The starting design is a 69-residue helical minibinder set against a TfoX/Sxy family protein from Azohydromonas. All structures and binding effects here are computed, not measured.

Target: MPTAIPEFIAHTIEQMSALGGVQAKKMFGGWGLFKDGLMFAVVIQDELYFKVDDENLARFESRHLKPFTYEAKGRQVALRYFQAPAETLEDPHAMAEWAANAWACALRNRKPAKPPKAPKATKPPKASAARR

Starting binder: DDSEEKVKELFERLKEADEKGENIKELIKENKDESKELLFFLKDNGLYEYNDEIEGLAIYIIFVLKQLD

The predicted pose of the binder on its target:
Amino acid sequence: MPTAIPEFIAHTIEQMSALGGVQAKKMFGGWGLFKDGLMFAVVIQDELYFKVDDENLARFESRHLKPFTYEAKGRQVALRYFQAPAETLEDPHAMAEWAANAWACALRNRKPAKPPKAPKATKPPKASAARR
Amino acid sequence: DDSEEKVKELFERLKEADEKGENIKELIKENKDESKELLFFLKDNGLYEYNDEIEGLAIYIIFVLKQLD
């Protein structure tokens, strides 16, 4: 079923025209931006975030861009998505550079690996009633 | 055990609400402790690495929880 793409998402993708092939997918309160089936960016409440790894981390840290990090009870979760520089939404040349960088990150980290267990609250369906 | 069941139940509630287009921000806020447990469960089991949808959920949970601090 088609989902209407918000104006901010459409603008963001248009700013990424130099990279090309960017598709938006609605995801839990936000949007994922994909190219060739790999997510390289997310948008939440009109804020853009890019995928990061050890190879491009310094680029984000030098600009004081922050990741998604949460800390509680002496434990920390740090996700590899950092704020995009504000100029990317205003300047398509800046967007071209930063989006390509994040895309390269997604390619470096592509995993054809076996899936781990997913969280599930249900038991297998009863055989007599369901086959799917 | 009980914690794992509550975490899995919350995950299904969030998924169902999102599929219906409902605002899951309030569901996370109303279930703060379970949402933190879900976040750490996803980390402990390495689930973000293999599923972009799950990674998106973790990102949004963090986004919401940080607003509550």

Binder helix 3 lies along target Y70, R75 and V77. Helix 4 covers a hydrophobic surface including target V42, I44, F68 and L79, while binder D18, I24, L57 and Y60 gather around target F28. Below, residues belong to the binder unless marked as the target's, and each mutant is made from, and compared with, the best design so far.

How would you rate D18H, F40L, E49D and F63Q together: helpful, harmful or neutral?

Prediction: Harmful. The smaller L40 gives up target Q76 and V77, and H18 loses a hydrogen bond to the backbone of target F28. New polar contacts, from D49 to target R80 and Q63 to target G29, apparently cannot offset the loss of two aromatic rings.

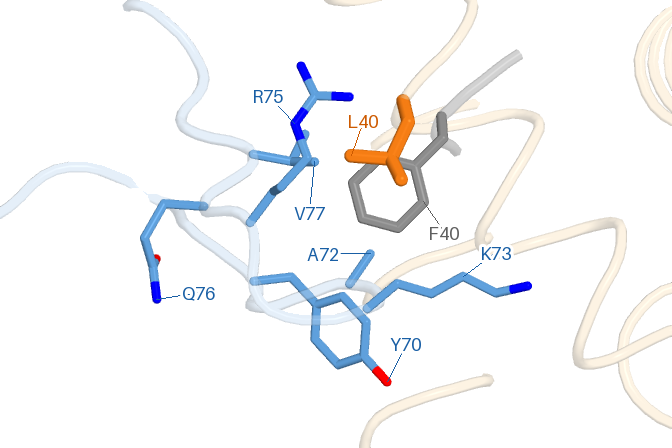
F40L beside target R75, Q76 and V77, with the old side chain gray, the new one orange and target residues blue. Here and below, any dashes link polar atoms that lie close in one sampled model; some don't hold up in repeat predictions, and the text doesn't count them.

What happens to affinity when E5R, K8E and Y60E are introduced?

Prediction: Affinity falls sharply. Positions 5 and 8 make no lasting contact, so suspicion falls on Y60E. Tyrosine rests against target F28, G29 and I44, whereas charged glutamate hardly reaches this nonpolar patch.

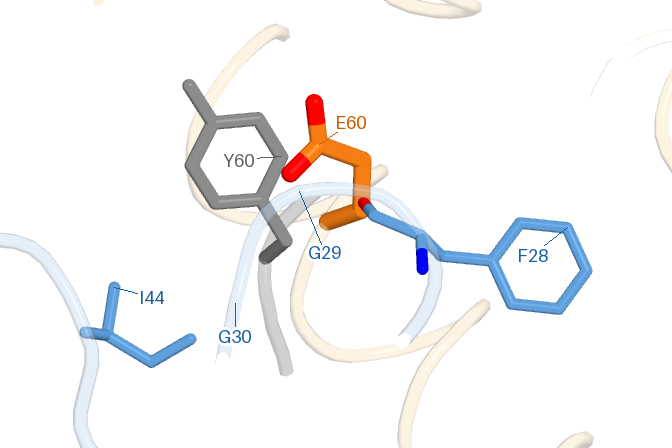
Y60E with target F28, G29 and I44.

Might K8D, I24G, D44Q and Y60L make this a weaker binder?

Prediction: Yes, much weaker. L60 keeps target F28 but loses target G29 and I44. G24 has no side chain to lay against target F28, and neutral Q44 forfeits the salt bridge to target R75. Any of these losses could contribute.

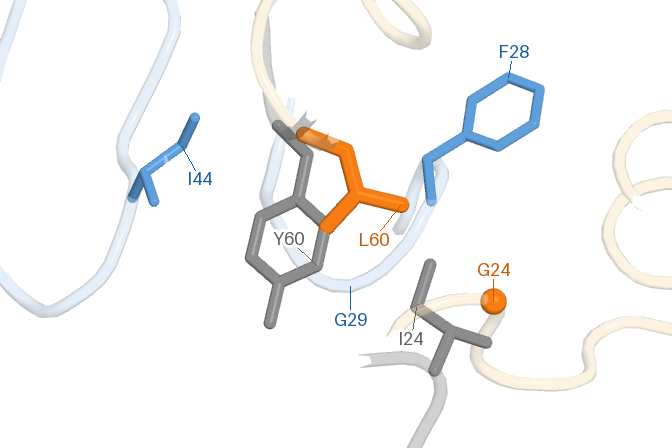
Y60L and I24G with target F28, G29 and I44.

Would D18V, F63H and Q67S damage the interface?

Prediction: Yes, binding likely suffers. V18 cannot hydrogen-bond to target F28, and S67 loses a glancing contact with target Q45. H63 gains a hydrogen bond to that glutamine, but its polar ring may suit neighboring target I44 less well.

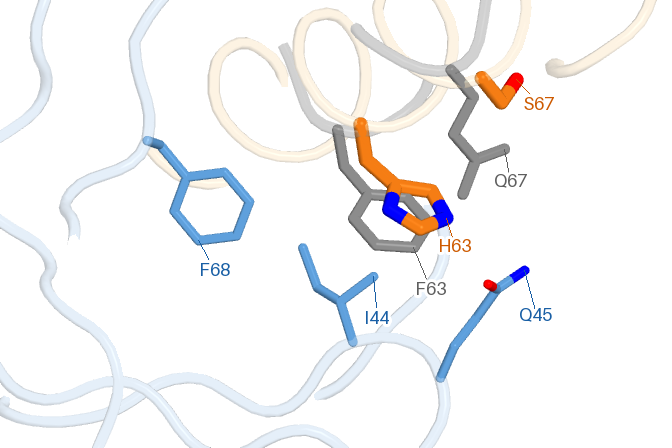
F63H and Q67S with target I44, Q45 and F68.

So if I introduce K8E, D18E, L47R and E55V, does binding go down?

Prediction: Yes, it drops. V55 still touches target Y81 but lacks the charge to pair with target K51, a plausible cost. E18 stays against target F28 without the hydrogen bond.

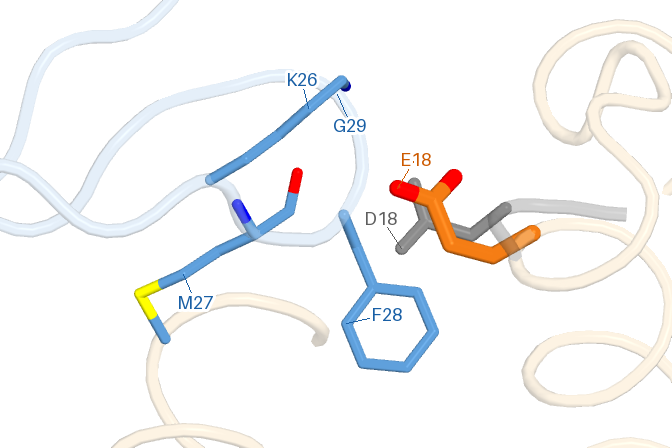
D18E with target K26, M27, F28 and G29.

Do K8M, F63Y and L65E help, hurt or make no difference?

Prediction: They hurt. Y63 adds a hydrogen bond to target Q45 and M8 reaches the target's tail, but helix 3 loses some packing. E65 puts a charge where leucine met the ring of target Y70, probably a poorer match.

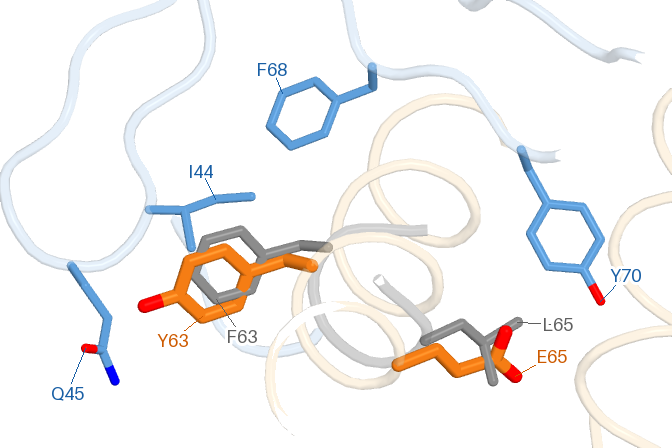
F63Y and L65E with target I44, Q45 and Y70.

How does affinity respond to E55D, L65I and K66Y?

Prediction: Affinity falls. D55 keeps the charge but loses the salt bridge to target K51, suggesting that reach matters. I65 leaves target Y70, and Y66 meets that ring while giving up lysine's hydrogen bond to the backbone of target T69.

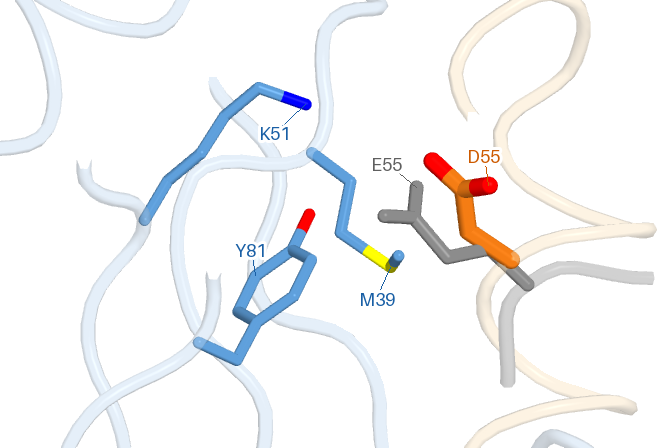
E55D with target M39, K51 and Y81.

Could you tell me whether E4M, D18G, N51S and D69Q weaken the binder?

Prediction: Not weaker; stronger, in fact. All four carry forward. Q69 settles against target Y70, which aspartate only grazed, while M4 and S51 make no lasting contact. G18 nearly lets go of target F28, so the old hydrogen bond there appears dispensable, and its loss is a doubtful explanation for the earlier D18 mutants.

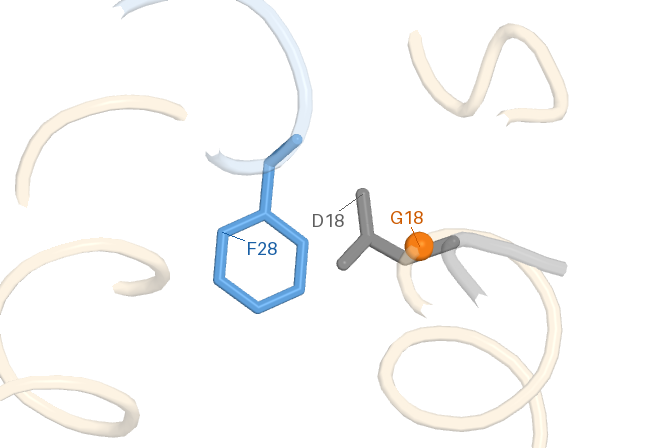
D18G beside target F28, with the old binder laid onto the new pose.

Do F40W, E55Q and I62M harm the interface?

Prediction: Yes, binding likely suffers. E55 now pairs with both target K51 and R80, and neutral Q55 loses both salt bridges. W40 adds contact with target Y70 and M62 with target V77, apparently without making up the difference.

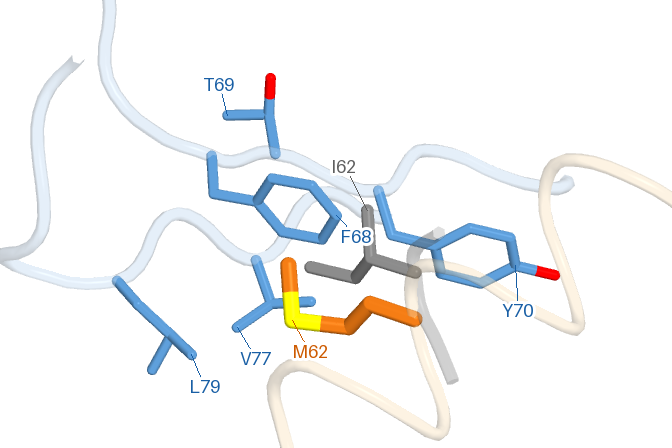
I62M with target F68, Y70, V77 and L79.

If I make F40M, I59L and L65F, does binding drop?

Prediction: Yes, steeply. M40 loses target Q76, and E55 parts from target R80. L59 and F65 keep their predecessors' partners, so altered shape may matter, but the contacts do not explain so large a fall.

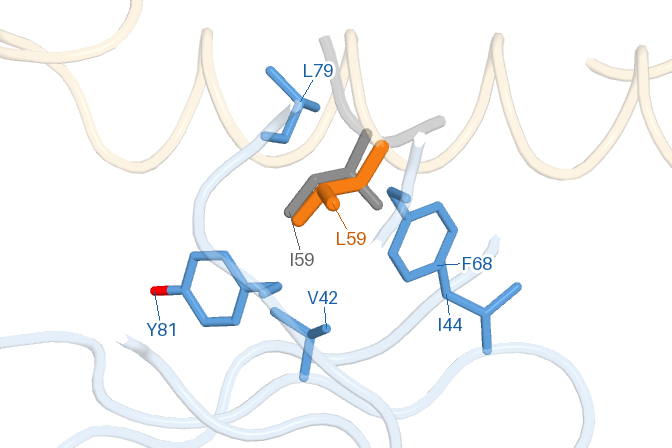
I59L with target V42, F68, L79 and Y81.

How do K36E, K43Y and Y50Q rate: helpful, harmful or neutral?

Prediction: Helpful, and all three are kept. Reversing the charge at position 36 brings a salt bridge to target K73 and a hydrogen bond to target Y70. Y43 extends its packing from target V77 to target L79, while Q50 stays peripheral. The predicted gain comes despite E55 losing target K51.

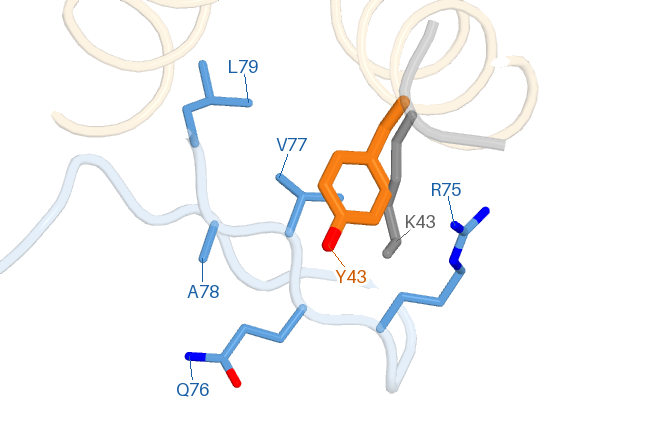
K43Y with target V77, A78 and L79.

What becomes of affinity with G21R, D52N and Q67F?

Prediction: It falls sharply. N52 still lies against target F34 and M39, but loses aspartate's charge and its hydrogen bond to the backbone of target M39, possibly an important anchor. R21 gains contact with target K26, while F67 leaves target Q45 and E55 loses target R80.

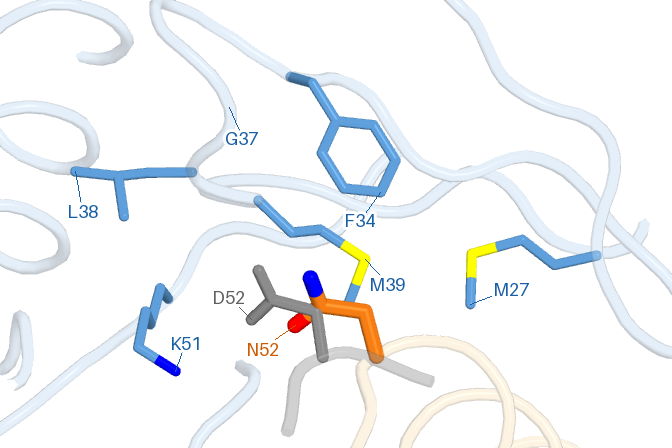
D52N with target F34, M39 and K51.

Might E22R, L39K and Y60F leave the binder weaker?

Prediction: Yes, far weaker. The mutant cannot be placed reliably on the target, so its contacts are unknown. Possible causes are a charge replacing the leucine that met target Y70 and V77, and removal of the Y60 hydroxyl.

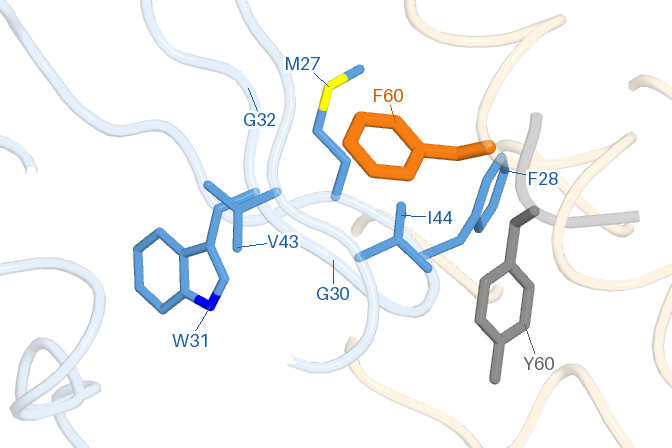
Y60F with target M27, F28 and I44.

Would L14M, Y48E and E49K damage the interface?

Prediction: No, they likely benefit binding, and all three carry forward. Their own contacts explain little: M14 still grazes target F28, E48 meets target L79 and K49 meets target R80. The gain may arise elsewhere, as N23 reaches target G29, I24 forms a backbone-to-backbone hydrogen bond with target F28, and Q67 hydrogen-bonds to target Q45.

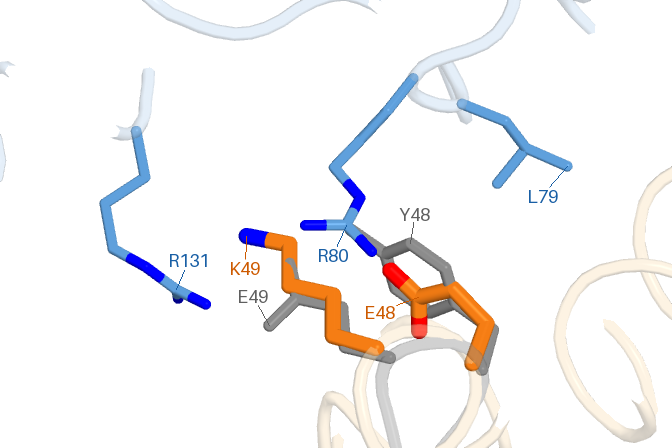
E49K and Y48E with target L79 and R80.

So with G21E, Y43F, E48K and Y60F, does binding go down?

Prediction: Yes, a long way, despite a salt bridge from E21 to target K26. F43 and K48 lose target L79, F60 loses target I44, and the contacts just gained by N23, I24 and Q67 disappear. The Y60 hydroxyl is again a suspect, though not an isolated one.

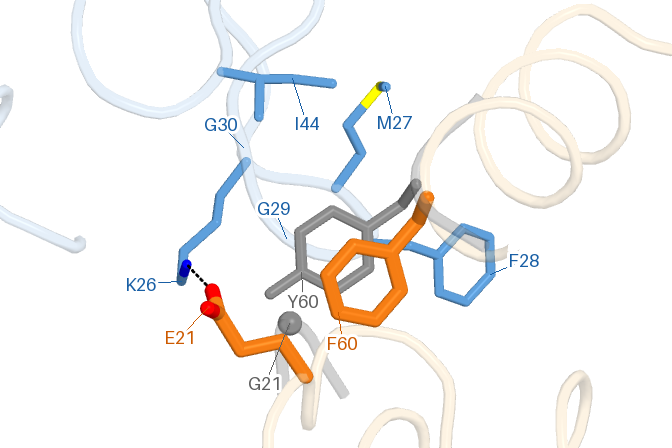
Y60F and G21E with target K26, F28, G29 and I44.

Are N23D, Y43K and I59A helpful, harmful or neutral?

Prediction: About neutral, so the best design so far stays. A59 keeps target F68 but loses target V42, L79 and Y81. Compensation may come from A58 reaching target L79 and K43 hydrogen-bonding to the backbone of target A78. D23 still touches target G29.

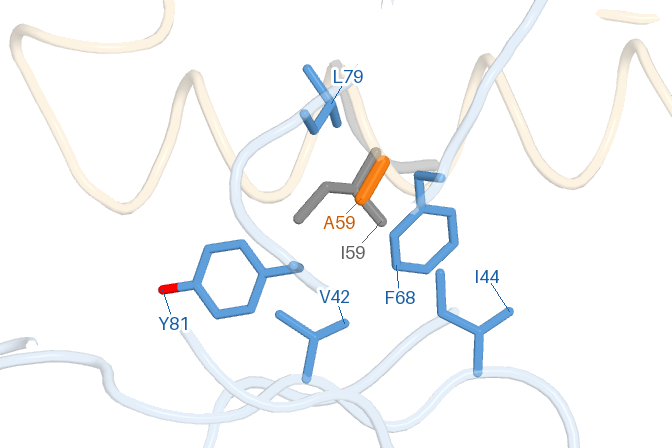
I59A with target V42, F68, L79 and Y81.

What happens to affinity with D2E, E22I, Y43E and I59L?

Prediction: Affinity falls. E43 loses target L79 and sets a charge against nonpolar target V77. L59 keeps isoleucine's partners, but nearby E55 and I62 lose some packing, hinting that leucine's branching fits less well. Positions 2 and 22 make little or no contact.

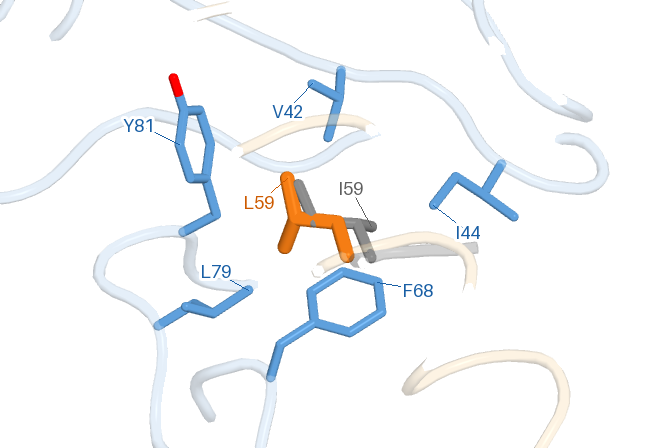
I59L with target V42, I44, F68, L79 and Y81.

The best design overall, predicted to bind far better than the start, carries E4M, L14M, D18G, K36E, K43Y, Y48E, E49K, Y50Q, N51S and D69Q.

Final binder: DDSMEKVKELFERMKEAGEKGENIKELIKENKDESEELLFFLYDNGLEKQSDEIEGLAIYIIFVLKQLQ

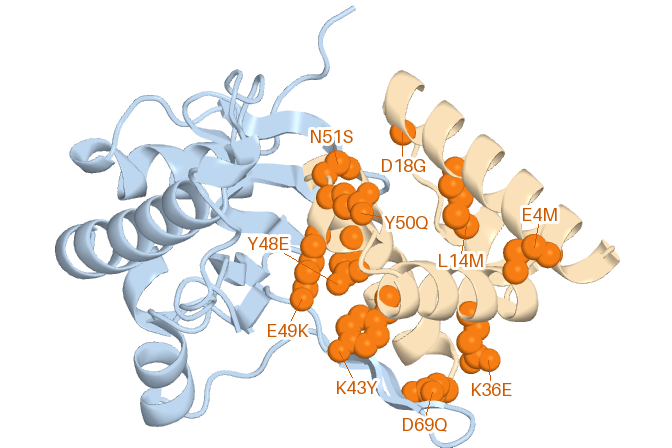
The final complex, with the target pale blue, the binder pale orange and side chains that differ from the start as orange spheres.

Because substitutions always come in groups, the preferences at single positions are inferences. The predictions favor a hydrophobic center: tyrosine at 60 against target F28, G29 and I44; L39 and F40 against target Y70 and V77; and I59, I62, F63 and L65 along helix 4. Position 59 appears to accept alanine more readily than leucine, and position 43 either tyrosine or lysine.

Around that center, they favor acids facing the target's basic residues: E36 for target K73, D44 for target R75, D52 for target K51 and E55 for target R80. Hydrogen bonds from Q67, Q69 and the I24 backbone complete the rim. They disfavor replacing Y60, even with phenylalanine, neutralizing D52, shortening or neutralizing E55, making position 63 more polar, and putting charges at 39 or 65.